# Reading a minibinder interface on a CheY-like chemotaxis protein

The target is a CheY-like chemotaxis protein from Stella, or possibly one domain of it.

Target sequence: MDSASIAGIRIMIVEDEAMITLLLQDMLEEMGCIIAATAAGLDEALAAAETTALDIAILDVNLGGTETYPVADVLRRRGIPYVFSTGYGASTLHADHQGRPTLQKPFVERDLLRCIGQGLGRTAA

The binder is a helical minibinder of 76 residues.

Starting sequence: SSEEEKRRLRREIDRLLGQHKAIAENGHILMKDFEGLARFIEGWVAMDTVEALRAAVATLKRLLPAVERRIRAAAQ

Predicted structure:
């Protein structure tokens, strides 16, 4: 599995824990990705999802008690792929988003690469 | 040996987590932010591989300057 496959990809990160956002940004930038936007709250995420030129989004399912499915709905309308990030336990996605690739915390680089590739519709090499 | 290397890496992780915790206690960063980072790092520690432990050390080291920049920006 090769990070070059996602180099140059523009990514939005929706995550309310600032240190996790920094960790994700660090990992993705090391893979050659471009962080097009970050958002820590639902309103900010909705605004960014409406207007930002991006290739894929990583959405934390729950932003401190508020779910991000409305952000996923905006991205779906725009035809932009998205994947979910979930907490440290088992998680069940809302029915409208079941089957979407999911990245369960904690994850390593290969999990992140695989999940993004799945979201983009790419096969692992 | 790999067990000696793992013990060394765990000690370094503990040291680095202590640095991040001190920043949270003394800066504008909420303890929630530290707790989220620590929980993620402990997940890597629980994998108990040299690869995951090295990733934890490298990540904790790389994040220190970013955390310092975040504190400076929040103070403005």
């Amino acid at each position: 599995m090769d990070s070059a496959s996602i180099a140059g990809i523009r990514i939005m990160i929706v995550e309310d824990e600032a240190m996790i956002t920094l960790l994700l940004q660090d990992m993705l930038e090391e893979m050659g990705c471009i962080i097009a936007a970050t958002a820590a709250g639902l309103d900010e995420a909705l605004a960014a999802a409406e207007t930002t030129a991006l290739d894929i989004a990583i959405l934390d399912v729950n932003l401190g008690g508020t779910e991000t499915y409305p952000v996923a709905d905006v991205l779906r309308r725009r035809g932009i792929p998205y994947v979910f990030s979930t907490g440290y336990g088992a998680s069940t996605l809302h029915a409208d988003h079941q089957g979407r690739p999911t990245l369960q915390k904690p994850f390593v680089e290969r999990d992140l690469l695989r999940c993004i590739g799945q979201g983009l519709g790419r096969t692992a090499a | 040996s790999s067990e000696e290397e793992k013990r060394r890496l765990r000690r370094e992780i503990d040291r680095l987590l202590g640095q991040h915790k001190a920043i949270a206690e003394n800066g504008h960063i909420l303890m929630k932010d530290f707790e989220g980072l620590a929980r993620f790092i402990e997940g890597w520690v629980a994998m108990d591989t040299v690869e995951a432990l090295r990733a934890a050390v490298a990540t904790l080291k790389r994040l220190l300057p970013a955390v310092e920049r975040r504190i400076r920006a929040a103070a403005q």

The site combines a helical face with neighboring loops. The target's helices present nonpolar A18, M19, I20, L22, L23 and M27, along with charged D26, E30, E109 and R110. Its loops supply D16, E17, Y88 and the stretch from K105 to V108.

At the start, binder helix 2 sets F40 among target I20, L23, Y88, K105, P106 and F107, while helix 3 lies along target M19, L22 and L23. All structures and binding outcomes here are computational predictions, and none has been measured. Each design makes one change to the reference, the best design up to that point.

## 1. Binder position 20, helix 1

Changing H to F at position 20 gives a design superior to the start by the score. The histidine only grazes target M19, whereas the phenylalanine rests against it. A nonpolar ring suits a methionine, which probably outweighs the loss of the salt bridge between binder R39 and target E17. F20 is carried forward.

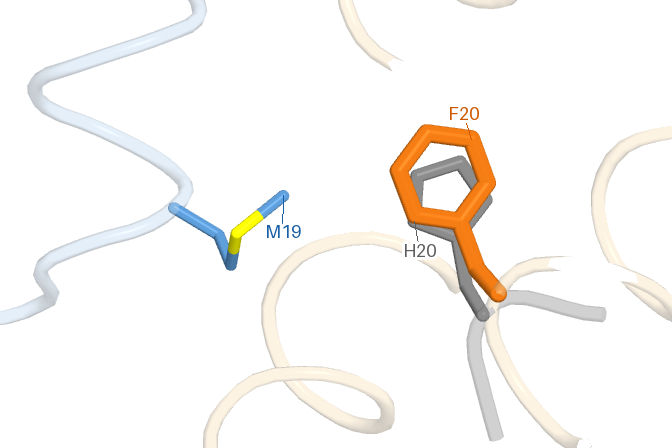
H to F at position 20 beside target M19, with the old side chain in gray, the new one in orange and target residues in blue. Only one of the repeated predictions is pictured each time, with dashes for its possible hydrogen bonds; a bond that most other predictions lack is treated as absent in the text.

## 2. Binder position 70, helix 3

With R to I at position 70, the design is about level with the reference. The arginine lies against target L22, while the isoleucine makes no consistent contact with the target. That contact seems to be worth little, and the reference keeps R70.

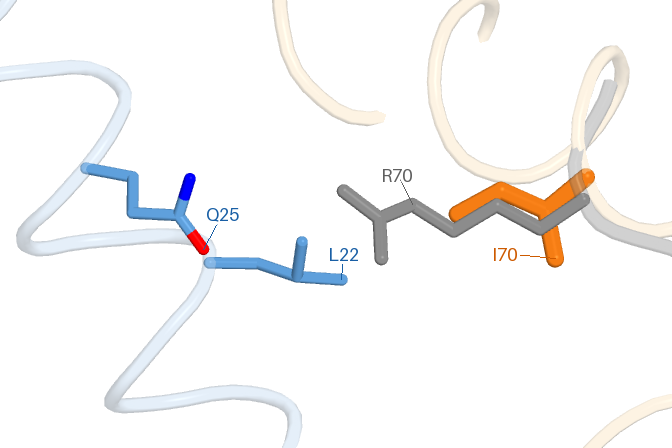
R to I at position 70, with target L22 and Q25.

## 3. Binder position 70, helix 3

R to Q at position 70 is superior by the score. Glutamine is shorter and uncharged, and it only brushes target L22 where the arginine leans on it, so the contacts do not explain the gain. Q70 joins F20 in the reference.

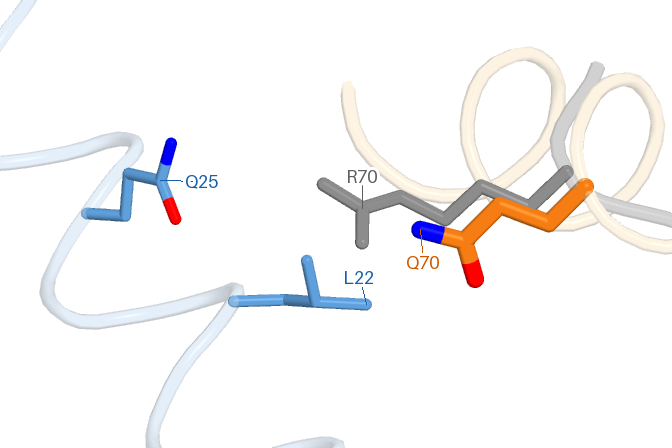
R to Q at position 70, with target L22 and Q25.

## 4. Binder position 70, helix 3

The score rates Q to L at position 70 as inferior. The leucine turns a glancing contact with target L22 into proper packing, which ordinarily suits two nonpolar side chains. Across the four residues seen here, however, contact with L22 does not track the outcome. Q70 stays.

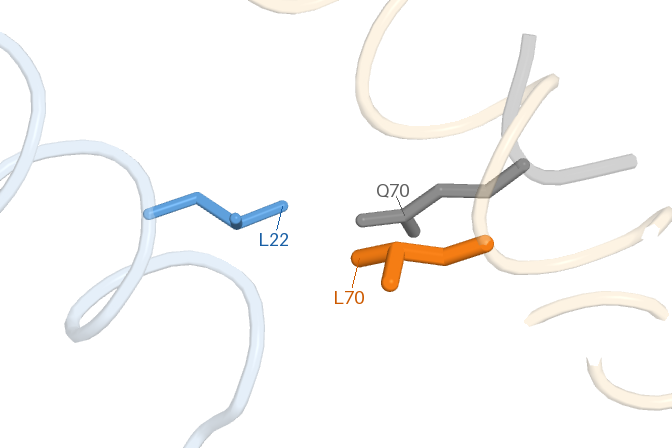
Q to L at position 70, with target L22.

## 5. Binder position 37, helix 2

L to M at position 37 yields an inferior design. Both side chains meet target M19, but the surroundings shift. Binder F40 loses its backbone hydrogen bond to target Y88, binder T59 leaves target L23, and binder D33 comes close to the like-charged target E17. The more flexible methionine may seat the binder less well, and L37 is retained.

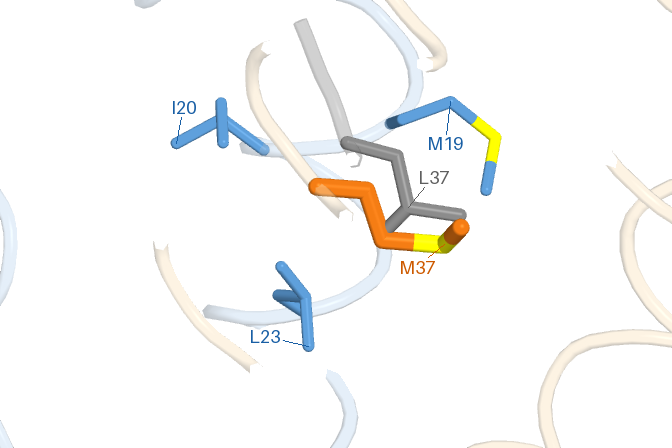
L to M at position 37, with target M19, I20 and L23.

## 6. Binder position 44, helix 2

W to I at position 44 leaves the score essentially unchanged. The tryptophan touches target M27, F107 and V108 and donates a hydrogen bond to the F107 backbone. Isoleucine keeps only V108, while binder R62 gains a salt bridge to target E109. Either that bridge compensates or the tryptophan contributes less than its contacts suggest. The reference keeps W44.

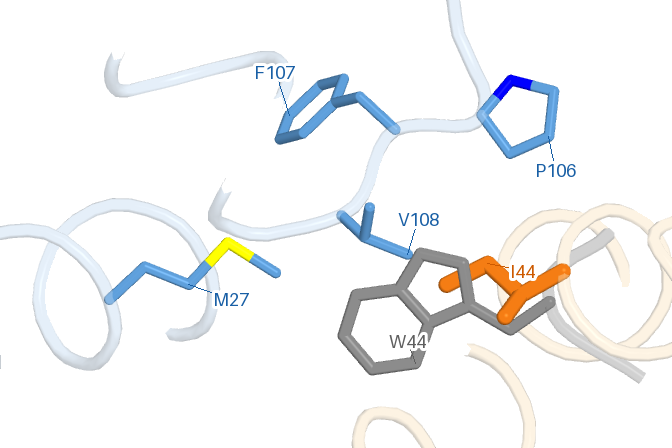
W to I at position 44, with target M27, P106, F107 and V108.

## 7. Binder position 33, helix 2

After D to N at position 33, the design is comparable to the reference. Both residues skim target A18 and M19. Asparagine preserves the size and polarity while removing the charge, so the charge appears to matter little. D33 remains.

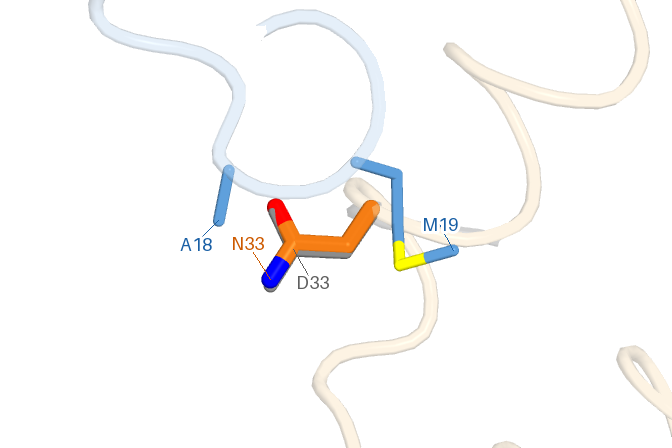
D to N at position 33, with target A18 and M19.

## 8. Binder position 62, helix 3

R to N at position 62 is inferior by the score. The arginine reaches across target D26 and E30 and forms a salt bridge with D26. Asparagine still touches D26 and hydrogen-bonds to it, but falls short of E30. This acidic patch seems to favor a long, positive side chain, and R62 stays.

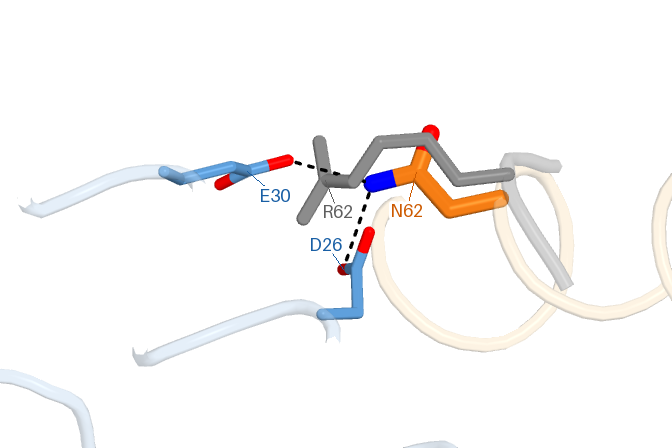
R to N at position 62, with target D26 and E30.

## 9. Binder position 36, helix 2

Changing G to R at position 36 makes the design far inferior. The glycine sits just within reach of target E17, I20 and Y88. Arginine lies against E17 and forms a salt bridge with it, but binder F20 loses target M19 and binder T59 loses target L23. The added bulk probably displaces the binder, costing more than the charge pair returns. G36 is kept.

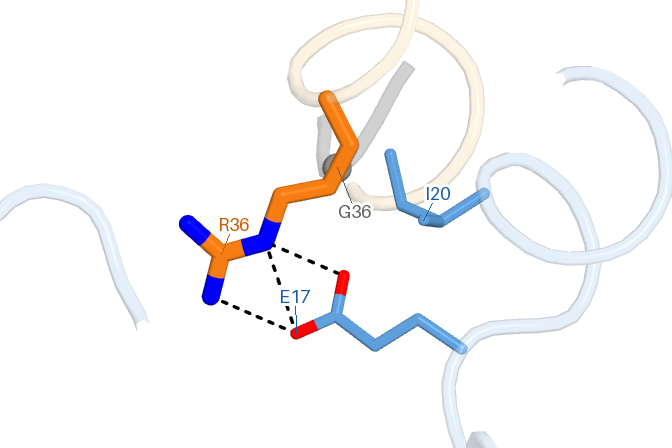
G to R at position 36, with target E17 and I20.

## 10. Binder position 39, helix 2

By the score, I in place of R at position 39 is inferior. Either residue contacts target Y88, but with isoleucine the backbone hydrogen bond between neighboring binder F40 and Y88 disappears. A short, branched side chain may fit the tyrosine less comfortably than a flexible one. R39 remains.

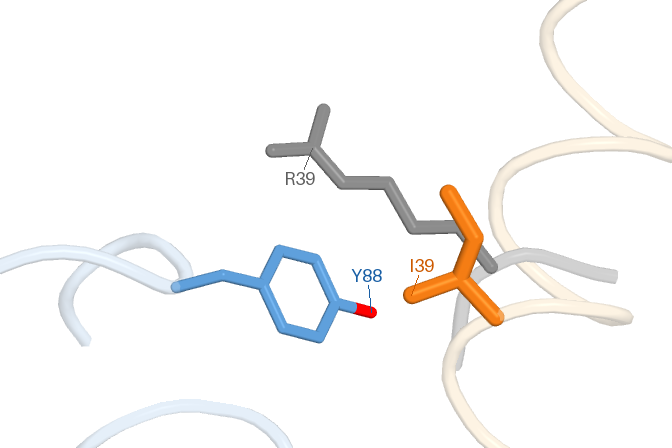
R to I at position 39, with target Y88.

## 11. Binder position 63, helix 3

L to D at position 63 is far inferior by the score. The leucine nestles against target L22 and L23. Aspartate gives up both, touches target M19 instead and brings its negative charge near target D26. Binder W44 picks up target L23, and binder R62 loses its packing with target E30. A carboxylate on a nonpolar patch, close to another acid, is the likely problem. L63 stays.

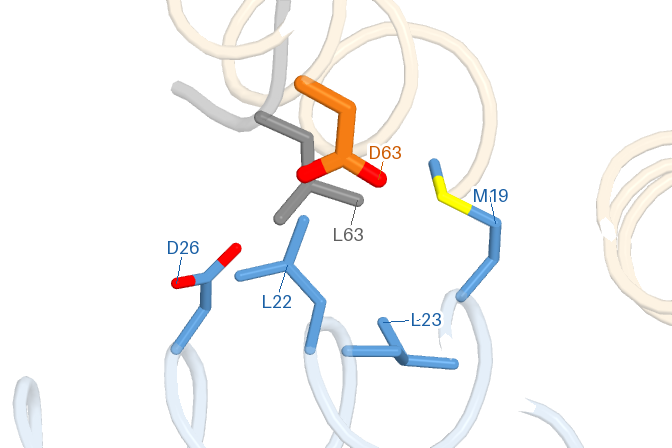
L to D at position 63, with target M19, L22, L23 and D26.

## 12. Binder position 63, helix 3

The design with L to R at position 63 comes out far inferior. Arginine holds target L22 but loses L23. Binder F20 and V67 both leave target M19, and binder R62 no longer lies against target E30. New contacts from binder W44 to target L23 and binder E51 to target V108 do not make up the difference. Since both charges fare poorly, the position appears to need a nonpolar residue, and L63 is retained.

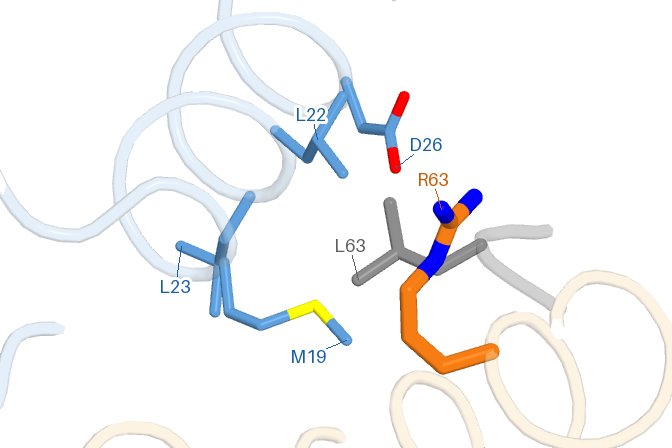
L to R at position 63, with target M19, L22, L23 and D26.

## 13. Binder position 67, helix 3

V to A at position 67 scores as inferior. Alanine still reaches target M19, as valine does, so the contact partners give no explanation. Removing two methyl groups plausibly leaves the methionine less well covered. The reference keeps V67.

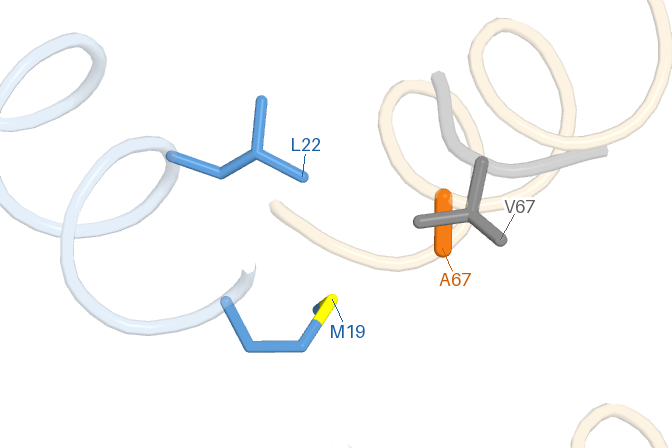
V to A at position 67, with target M19 and L22.

## 14. Binder position 39, helix 2

R to Q at position 39 is on a par with the reference. Glutamine lies against target Y88 as the arginine does. A fairly long, flexible polar side chain seems sufficient here without a positive charge. R39 is left in place.

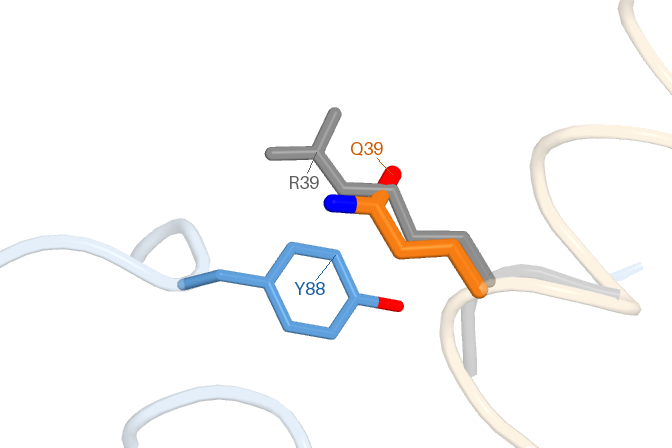
R to Q at position 39, with target Y88.

## 15. Binder position 39, helix 2

With R to A at position 39, the result is inferior by the score. The arginine's contact with target Y88 dwindles to a light touch, suggesting that a methyl group is too short to cover the ring. R39 stays.

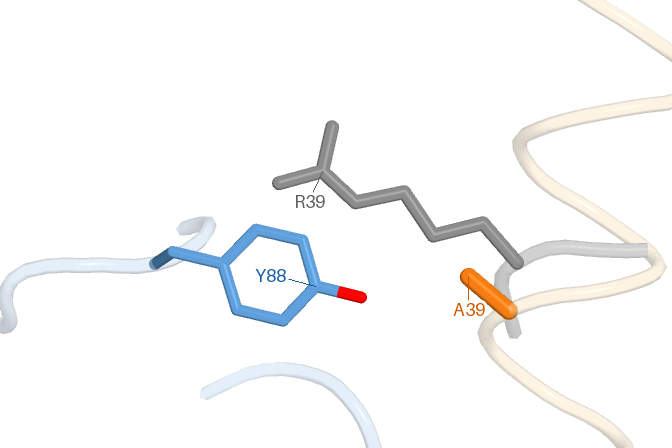
R to A at position 39, with target Y88.

## 16. Binder position 39, helix 2

R to E at position 39 gives an inferior design. Glutamate preserves the contact with target Y88 and is nearly the shape of the tolerated glutamine, which points to its charge. Repulsion from nearby target E17 is plausible, although no close pairing is seen. R39 is retained.

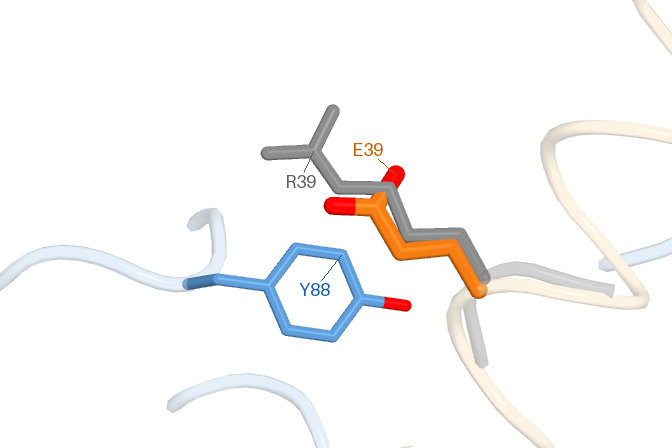
R to E at position 39, with target Y88.

## 17. Binder position 33, helix 2

The score places D to L at position 33 as far inferior. The complex can no longer be modelled with confidence, so there are no reliable new contacts to compare with the aspartate's light touch on target A18 and M19. Given that asparagine is tolerated, the loss of polarity may be responsible. D33 remains.

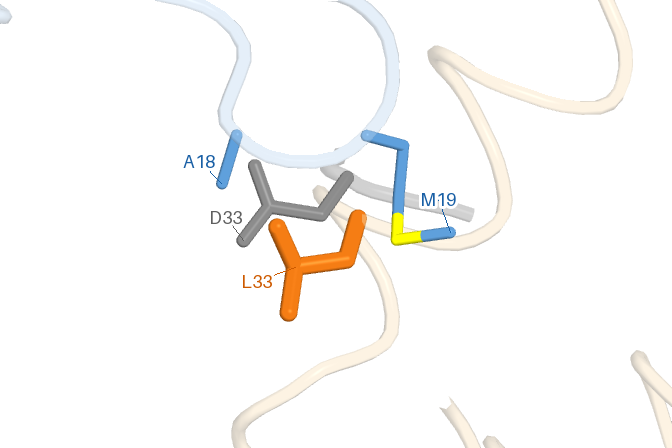
D to L at position 33, with target A18 and M19.

## 18. Binder position 33, helix 2

D to H at position 33 makes no appreciable difference to the score. Histidine skims target D16 and E17 in addition to A18 and M19, without engaging any of them firmly. Its tolerance suggests that polarity matters more than size here. The reference keeps D33.

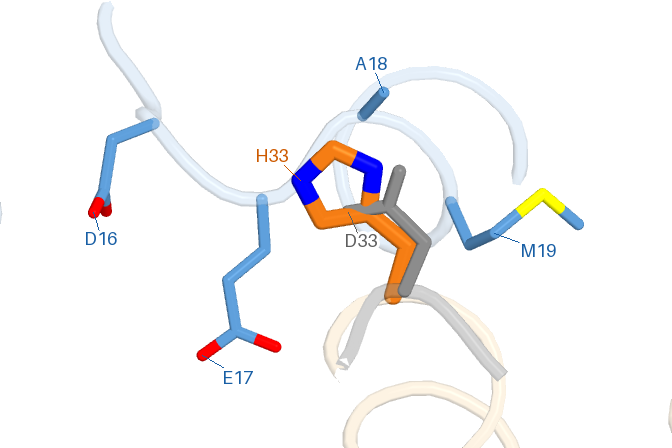
D to H at position 33, with target D16, E17, A18 and M19.

## 19. Binder position 44, helix 2

Changing W to F at position 44 produces a design far superior by the score. Phenylalanine gives up target M27 and the hydrogen bond to the target F107 backbone, keeps its packing with F107 and V108, and adds target P106. Binder R62 now lies against M27 instead of target E30 and forms a salt bridge with target E109. Binder A66 gains target L22, while binder M47 loses V108.

The isoleucine design also gains the E109 bridge without improving, so that bridge alone is unlikely to be the reason. More probably, the smaller ring fits the loop better than tryptophan while covering more of it than isoleucine. F44 is carried forward.

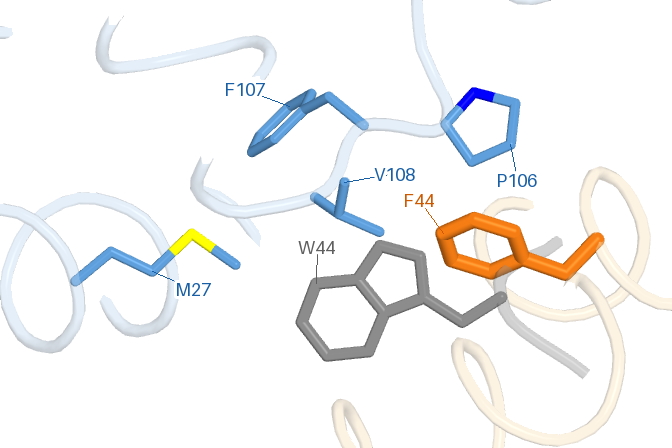
W to F at position 44, with target M27, P106, F107 and V108.

## The resulting design

The best design combines H to F at position 20, R to Q at position 70 and W to F at position 44. It is far superior to the start by the score, and its interface is predicted with confidence.

Final sequence: SSEEEKRRLRREIDRLLGQFKAIAENGHILMKDFEGLARFIEGFVAMDTVEALRAAVATLKRLLPAVERQIRAAAQ

In this model binder R39 again pairs with target E17, and binder Q70 rests against target L22. Binder F20 no longer has a clear contact with target M19, so the explanation for its earlier gain remains tentative.

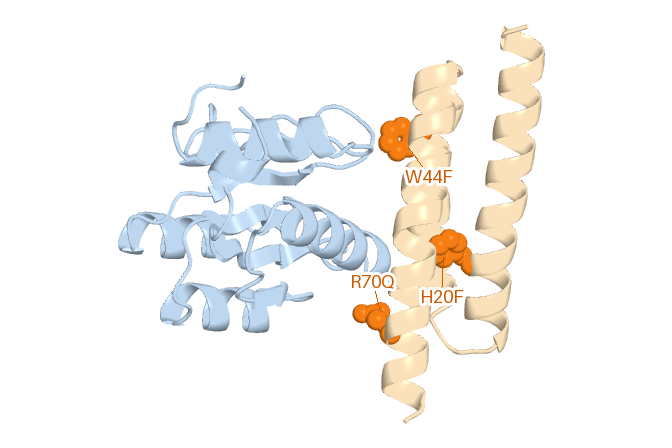
The whole final complex, with the target in pale blue, the binder in pale orange and the side chains that differ from the start as orange spheres.

## What this target wants from a binder

The predictions favor a nonpolar center. Binder F40, which is never varied, lies among target I20, L23, Y88 and the K105 to F107 stretch. Beside it, phenylalanine is the preferred residue at binder position 44, against target P106, F107 and V108. Binder L63 covers target L22 and L23, while binder L37 and V67 meet target M19. Phenylalanine is also favored over histidine at binder position 20.

Around this center, the predictions favor polar residues. Arginine at binder position 62 pairs with target D26, E30 and E109. The unvaried binder R69 and E51 add salt bridges to target D26 and R110, respectively. Binder position 39 suits arginine or glutamine against target Y88, position 33 accepts aspartate, asparagine or histidine, and position 70 does best with glutamine.

The changes most strongly disfavored in the binder are either charge at 63, a bulky arginine replacing glycine at 36, and leucine at 33. Lesser predicted penalties follow methionine at 37, asparagine at 62, alanine at 67, leucine at 70, and isoleucine, alanine or glutamate at 39. Overall, the predictions favor a close fit over the nonpolar center, and an extra salt bridge that disturbs this fit is best avoided.